Reshaping a minibinder against an avian ADP-ribosyltransferase

The surface this binder covered was a patchwork of helices and loops, with hydrophobic side chains scattered among polar and charged ones. It belonged to an NAD(P)(+)--arginine ADP-ribosyltransferase from birds (Neognathae), possibly just one domain of the enzyme. All structures and binding changes here were computed rather than measured, reflecting how a prediction model judged each variant's interface.

Target sequence: MEHLTLGWVLLLGTWTGASAASIKNSQVKEVVMDMAPNSFDDQYHGCVDLMEAELLELNRTEFNNYTPDWRRAAAEWQSRWGHAAHPPALPWDQATAVLAYMMQGNLYHQFNSATLTAGRSRQHYLSSYHYKTLHFLLIRALQTLRRSQLQRCFQVYRGVRGTRYTAQQGQLVRFGHFTSSSLQKNLPSVYGPDTFFSVETCYGAPVLHFTTFPAENKVLIPPFEHFRVTNITRNKGITYIQLRSQGNSSTYNCEFVKEKRCKEPPCAASAQVSTQHTVSTGRSGPTEAPHLWV

Starting binder, 76 residues: NEELRRLLEEGIAVAAREVAEWRAGGRPRRSEAARERIEEDSYAFRQIYDDVAKEGDYELADLAKELVRLLAELMQ

The two are predicted to dock like this:
Amino acid sequence: MEHLTLGWVLLLGTWTGASAASIKNSQVKEVVMDMAPNSFDDQYHGCVDLMEAELLELNRTEFNNYTPDWRRAAAEWQSRWGHAAHPPALPWDQATAVLAYMMQGNLYHQFNSATLTAGRSRQHYLSSYHYKTLHFLLIRALQTLRRSQLQRCFQVYRGVRGTRYTAQQGQLVRFGHFTSSSLQKNLPSVYGPDTFFSVETCYGAPVLHFTTFPAENKVLIPPFEHFRVTNITRNKGITYIQLRSQGNSSTYNCEFVKEKRCKEPPCAASAQVSTQHTVSTGRSGPTEAPHLWV
Amino acid sequence: NEELRRLLEEGIAVAAREVAEWRAGGRPRRSEAARERIEEDSYAFRQIYDDVAKEGDYELADLAKELVRLLAELMQ
């Protein structure tokens, strides 16, 4: 303790107080939890290779939606791992996608909001959801990380400021978007949340090396995981919600690929099945990793 | 935001000196009380990072991130 003066500690504590005052002046949004029925919840079962073949072209149309956050994440990798072997667990595009999401900047908020409602209809997903690349890469990252895990389920925690979630005990719910959580139970007295989740996730994965602050021991939870509300209480203005994994479900599967490669109704609106031409047989360069920048 | 930037830069300078002294002293183990105090400060600056990153102020976000990195080293 001799290395930190009381004055220095008090200086840092002043910012804690200022942030708390900012929170006190904010309106708290009330949200009732449900199954997130409008979520885009695709898991890409059976179409990973086909989706990867479309990724370069798809990203060319989407990249402007997340360029600043992506470039920040890519630069962070250059700074952190560019001179040595990167972590072996994820390809660069997957690792960059996770970091860009977990940086919790503008992309994090816009992507989660879009994902929560992109599945309101197939047409809305196809025409108006501009995060198809990022969604795919995040699902792939979770799949890649989970294959090497010894532990399937994790007890994780998430405090949310600005939103008070409500639910009923016994209710089945989904987050409906990707969700950041932590293996560490952090409930500070100054930045206390409005909602505190205690979650057993069995489809999430630790993403420690792919976050801004690795020491936070983050776990990324996918949109499609089901949870049972096993307990809900309220104490001193904080709503405590306990969730236990109950499996998964998805309304959508390989929706983009189905549209691009539709050969039979009911996807008659897809471009004429030009895949009957042999034109596309040479486009899958087998060893070239896609570069998701332009 | 000028005041926040100056505070973050000053905090980085202080934390960097503390890290240098800690390394020079042979990296002595900190007490649990000291680690808890540093963790409280780290948590606050991670919240500041989230707030300024959400506003798109990446210069302030980078400063907050550097301060958190230094505090993590001090908690060793």

Each step made one change to the running best, initially the starting design.

1. Y49F removed the hydroxyl from Tyr49 in the binder's second helix. Its contacts were unknown, since the starting design could not be placed reliably on the target. Predicted affinity decreased, and tyrosine stayed. The variant's placement was also uncertain, leaving no structural explanation.

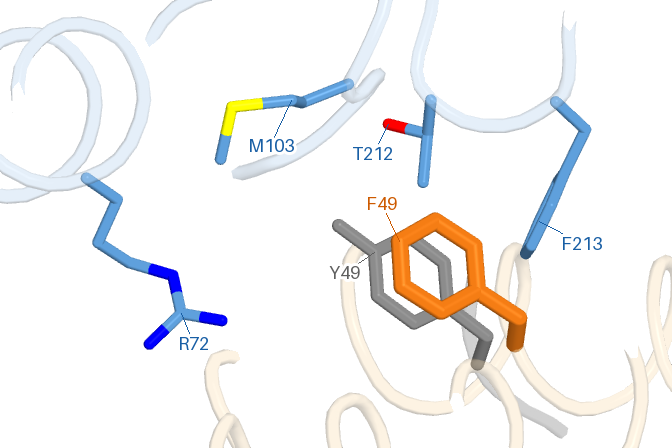
Y49F, with the old side chain in gray, the new one in orange, and target residues Arg72, Met103, Thr212 and Phe213 in blue. These views use one predicted model apiece and draw its polar contacts as dashes; some don't hold up in repeat predictions, and the text doesn't count them.

2. K54D reversed the charge of the binder's Lys54, another second-helix residue with undetermined partners. The variant underperformed in silico and was dropped. Charge may have mattered, but there was no dependable arrangement to inspect.

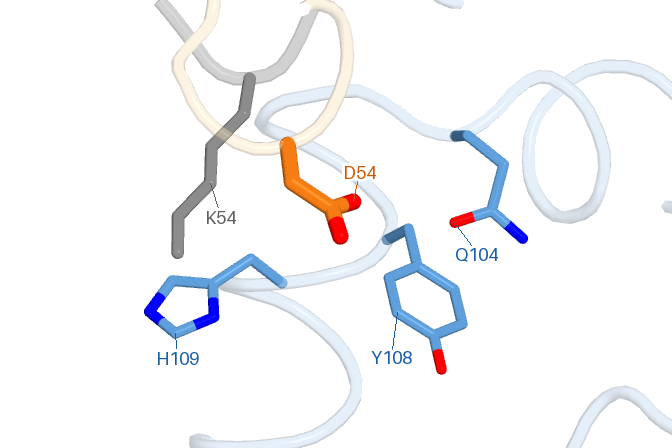
K54D, shown with target residues Gln104, Tyr108 and His109.

3. L8F put an aromatic ring in place of Leu8 in the binder's first helix, where contacts were likewise unknown. Predicted affinity was essentially unchanged, and the binding mode remained unresolved. Leucine was kept.

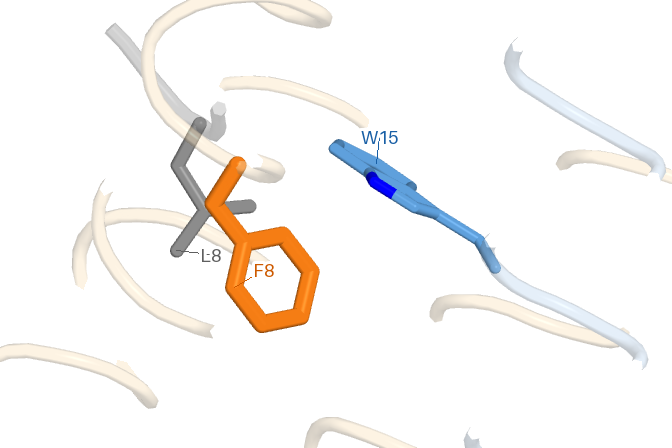
L8F, shown with target residue Trp15.

4. R69N replaced Arg69, a third-helix binder residue with no assignable contacts, with a short, neutral amide. This variant was predicted to bind far more tightly and became the running best. The binder now took a defined position, with Asn69 hydrogen-bonded to the backbone of target Thr212. A compact polar group probably suited that loop better than a long, charged one.

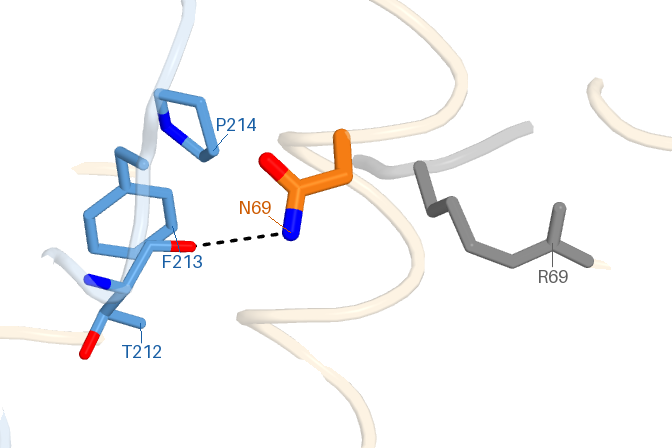
R69N, shown with target residues Thr212, Phe213 and Pro214.

5. A44L enlarged Ala44 in the binder's second helix, which had no consistent target partner. It performed about as well in silico as the running best and was set aside. Leu44 lay against target Trp15, while binder Leu7 met target Leu11 and binder Tyr49 met target Thr212. More contacts evidently did not guarantee a gain.

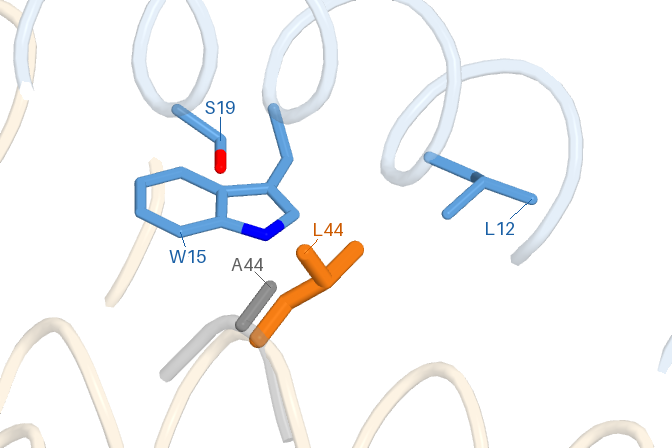
A44L, shown with target residues Leu12, Trp15 and Ser19.

6. E39F exchanged the binder's Glu39, which only grazed target Pro188 from the second helix, for phenylalanine. The change was predicted to stabilize the complex and was carried forward with R69N. The ring settled against target Leu187 and Pro188, a nonpolar patch that plausibly favored it over a carboxylate. The binder also shifted, forming a backbone hydrogen bond between its Ala53 and target Asn106 while losing packing against target Leu4, Leu12 and Trp15.

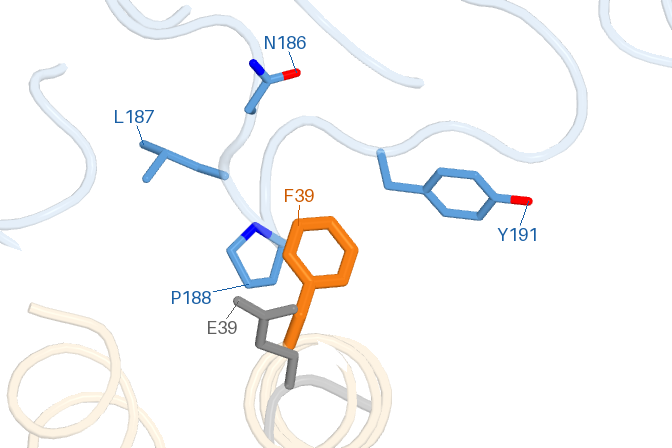
E39F, shown with target residues Asn186, Leu187, Pro188 and Tyr191.

7. R46W substituted tryptophan for Arg46 in the binder's second helix. On the target, this arginine hydrogen-bonded to Gln104, formed a salt bridge with Glu216 and rested against Ser189 and Phe213, close to the like-charged Lys218. Predicted affinity decreased sharply, so arginine stayed. Tryptophan preserved the packing but not the polar bonds, and binder Gln47 lost its hydrogen bond to target Arg161. Those losses likely outweighed a new salt bridge between binder Asp50 and that same target arginine.

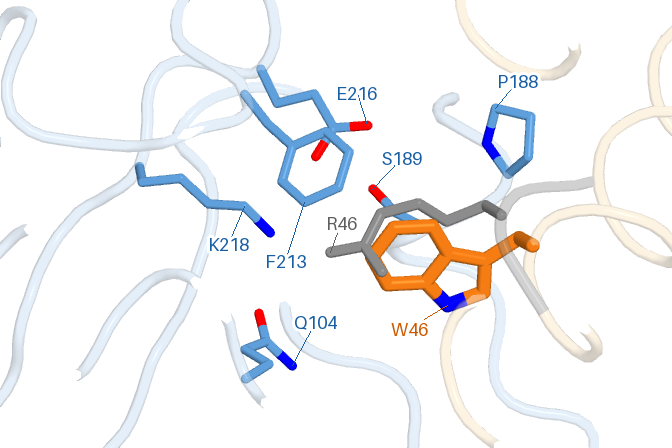
R46W, shown with target residues Gln104, Ser189, Phe213, Glu216 and Lys218.

8. R37E flipped the charge of the binder's Arg37, which just brushed target Leu4 from the second helix. The change was expected to leave affinity about the same and was not retained. Glutamate made equally marginal contact, suggesting that charge mattered little here.

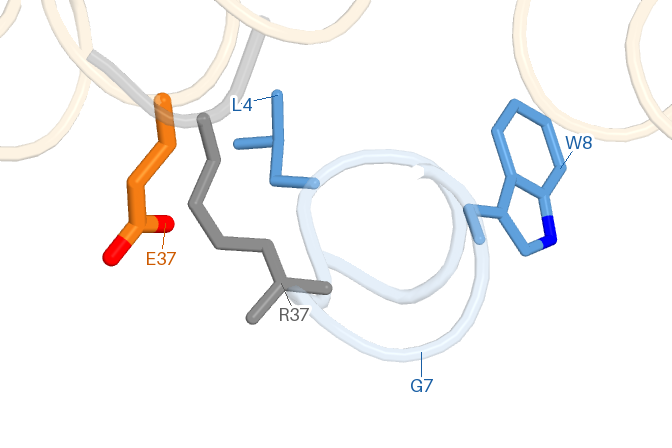
R37E, shown with target residues Leu4, Gly7 and Trp8.

9. Y43G removed the side chain of Tyr43, which lay against target Pro188 and Tyr191 from the binder's second helix. Predicted affinity held roughly level, and the running best stood. Glycine only skimmed target Pro188 and Ser189. The binder moved, giving up its salt bridge to target Arg161 and backbone bond to target Asn106, but new packing against target Leu4, Leu12 and Glu216 may have compensated.

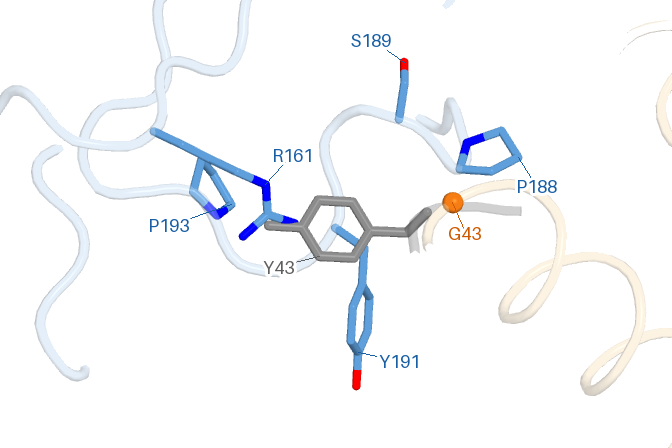
Y43G, shown with target residues Arg161, Pro188, Ser189 and Tyr191.

10. R17K swapped one positive side chain for another at the binder's Arg17, a first-helix residue without regular target contact. The result was a near tie in silico, and arginine remained. Lysine found no partner either, and packing gained elsewhere against target Leu4 and Trp15 brought no evident benefit.

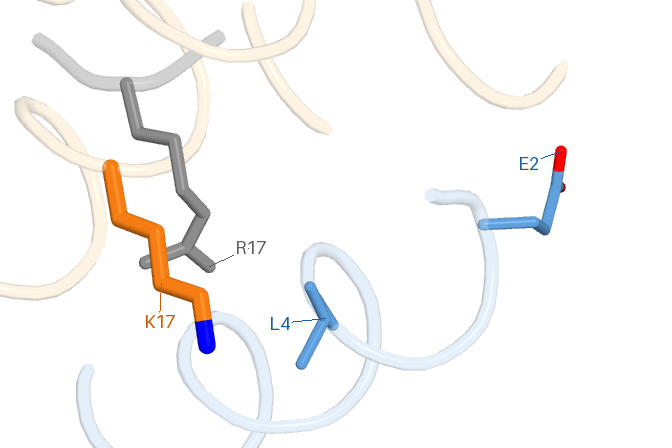
R17K, shown with target residues Glu2 and Leu4.

11. E10I made the binder's Glu10 hydrophobic, at a first-helix site that did not consistently reach the target. The variant was predicted to bind about as tightly and was left behind. Isoleucine also stayed out of the interface, which probably explains the indifference.

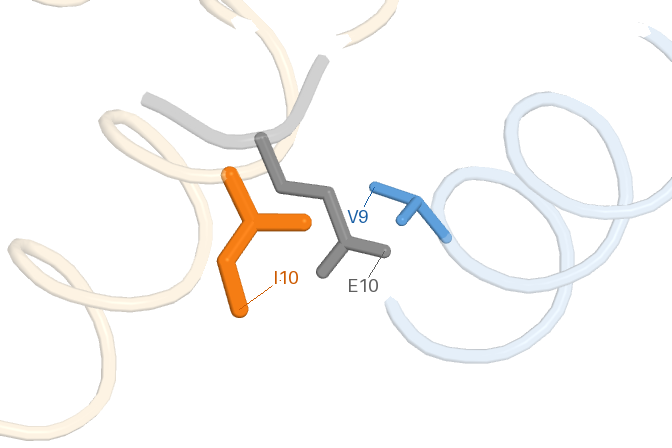
E10I, shown with target residue Val9.

12. D50H introduced histidine at Asp50 in the binder's second helix, where aspartate had no persistent target contact. The change was predicted to destabilize the complex severely and was discarded. His50 hydrogen-bonded to the backbone of target Met103 and leaned on target Gln104, but the binder shifted. Its Phe39 left target Leu187 and Pro188 for Ala215 and Glu216, and its Ser42 also lost target Pro188. The local gain apparently cost better packing elsewhere.

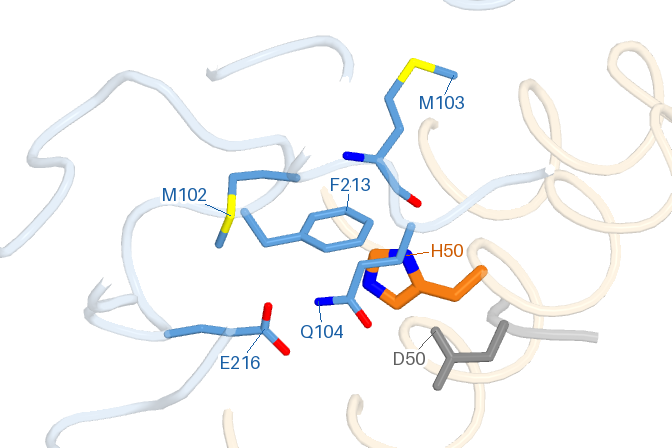
D50H, shown with target residues Met103, Gln104, Phe213 and Glu216.

13. L67Y placed tyrosine at Leu67 in the binder's third helix, which lacked a stable target partner. Predicted affinity hardly moved, so leucine stayed. Tyr67 reached target Trp8, and the repositioned binder added packing there and at target Leu12 but lost the backbone bond to target Asn106, perhaps an even trade.

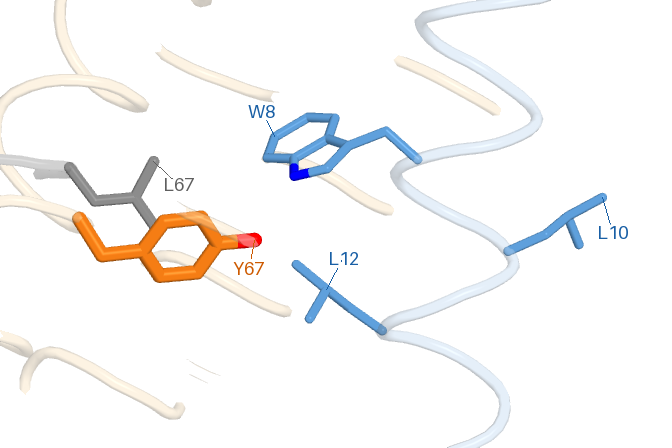
L67Y, shown with target residues Trp8, Leu10 and Leu12.

14. E3D shortened Glu3, which made no lasting target contact from the binder's first helix. The change was neutral in silico and was not adopted. Aspartate kept the charge and was similarly unengaged, while added packing elsewhere against target Leu11 and Trp15 seemed to count for little.

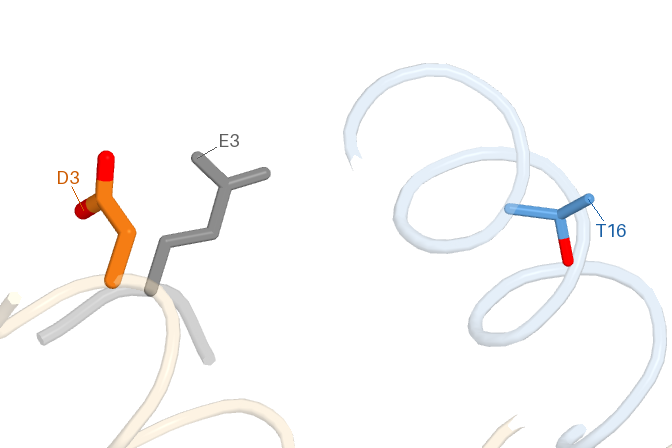
E3D, shown with target residue Thr16.

15. V68Y enlarged the binder's Val68, which sat against target Phe213 from the third helix. Expected affinity was much the same, and valine was retained. Tyrosine kept that contact and added packing and a hydrogen bond with target Glu216. The new bond may only have repaid the cost of displacing water from the carboxylate.

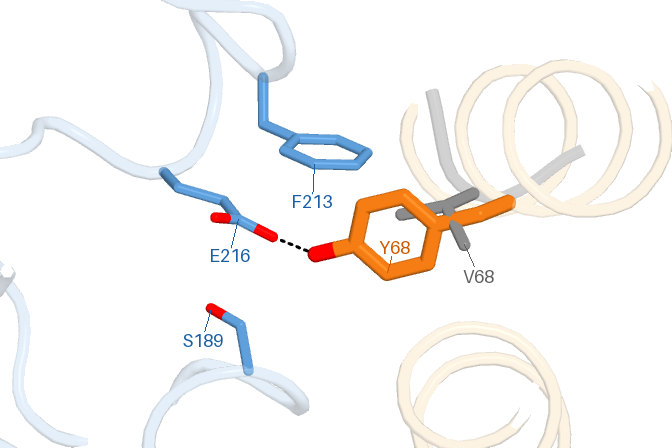
V68Y, shown with target residues Ser189, Phe213 and Glu216.

16. K65Y put tyrosine in place of Lys65 in the binder's third helix, which lay along target Thr212 and Phe213. The variant was predicted to bind far more weakly and was rejected. It could no longer be positioned with confidence. Possibly a rigid ring could not fit where flexible lysine had, though the lost charge could also have mattered.

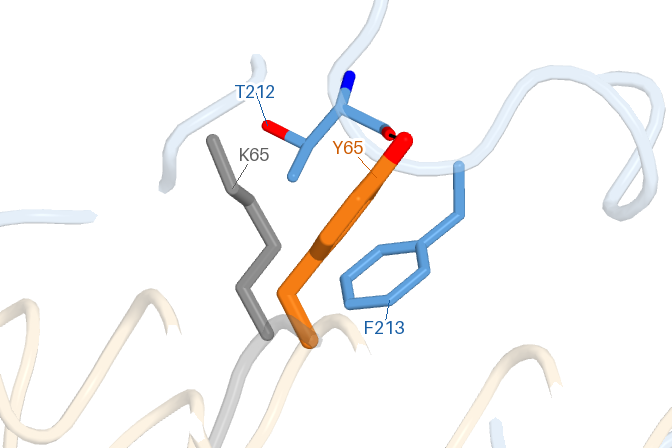
K65Y, shown with target residues Thr212 and Phe213.

The best design overall combined R69N and E39F. It greatly outperformed the start in silico and had a confidently predicted interface.

Final sequence: NEELRRLLEEGIAVAAREVAEWRAGGRPRRSEAARERIFEDSYAFRQIYDDVAKEGDYELADLAKELVNLLAELMQ

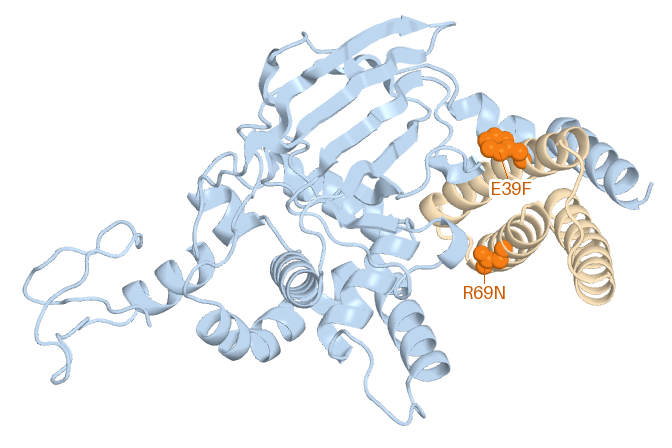
The final complex, with the target in pale blue, the binder in pale orange, and the changed side chains Phe39 and Asn69 as orange spheres.

For this target, the predictions favored an interface carried mainly by the binder's second and third helices. They preferred a hydrophobic ring at binder position 39, against target Leu187 and Pro188, and an arginine at 46, bonding to target Gln104 and Glu216. Near target Thr212 and Phe213, they favored a flexible lysine at binder position 65 and a compact asparagine at 69. That asparagine's hydrogen bond was not among the final contacts, so removing arginine may have been part of its value.

Binder Tyr49 and Lys54 were also worth keeping. In the final model, the tyrosine hydrogen-bonded to the backbone of target Met103 and the lysine rested on target His109, which may explain why their replacements fared worse. Salt bridges joined binder Asp51 to target Arg161 and binder Asp62 to target Arg72, though neither position was varied. Binder positions 43 and 68 tolerated the size changes tried.

The predictions argued against bulky aromatics at binder positions 46 and 65 and against histidine at 50. They offered no clear reward for the first-helix changes tried, or for extra packing against the target's N-terminal stretch from Leu4 to Trp15.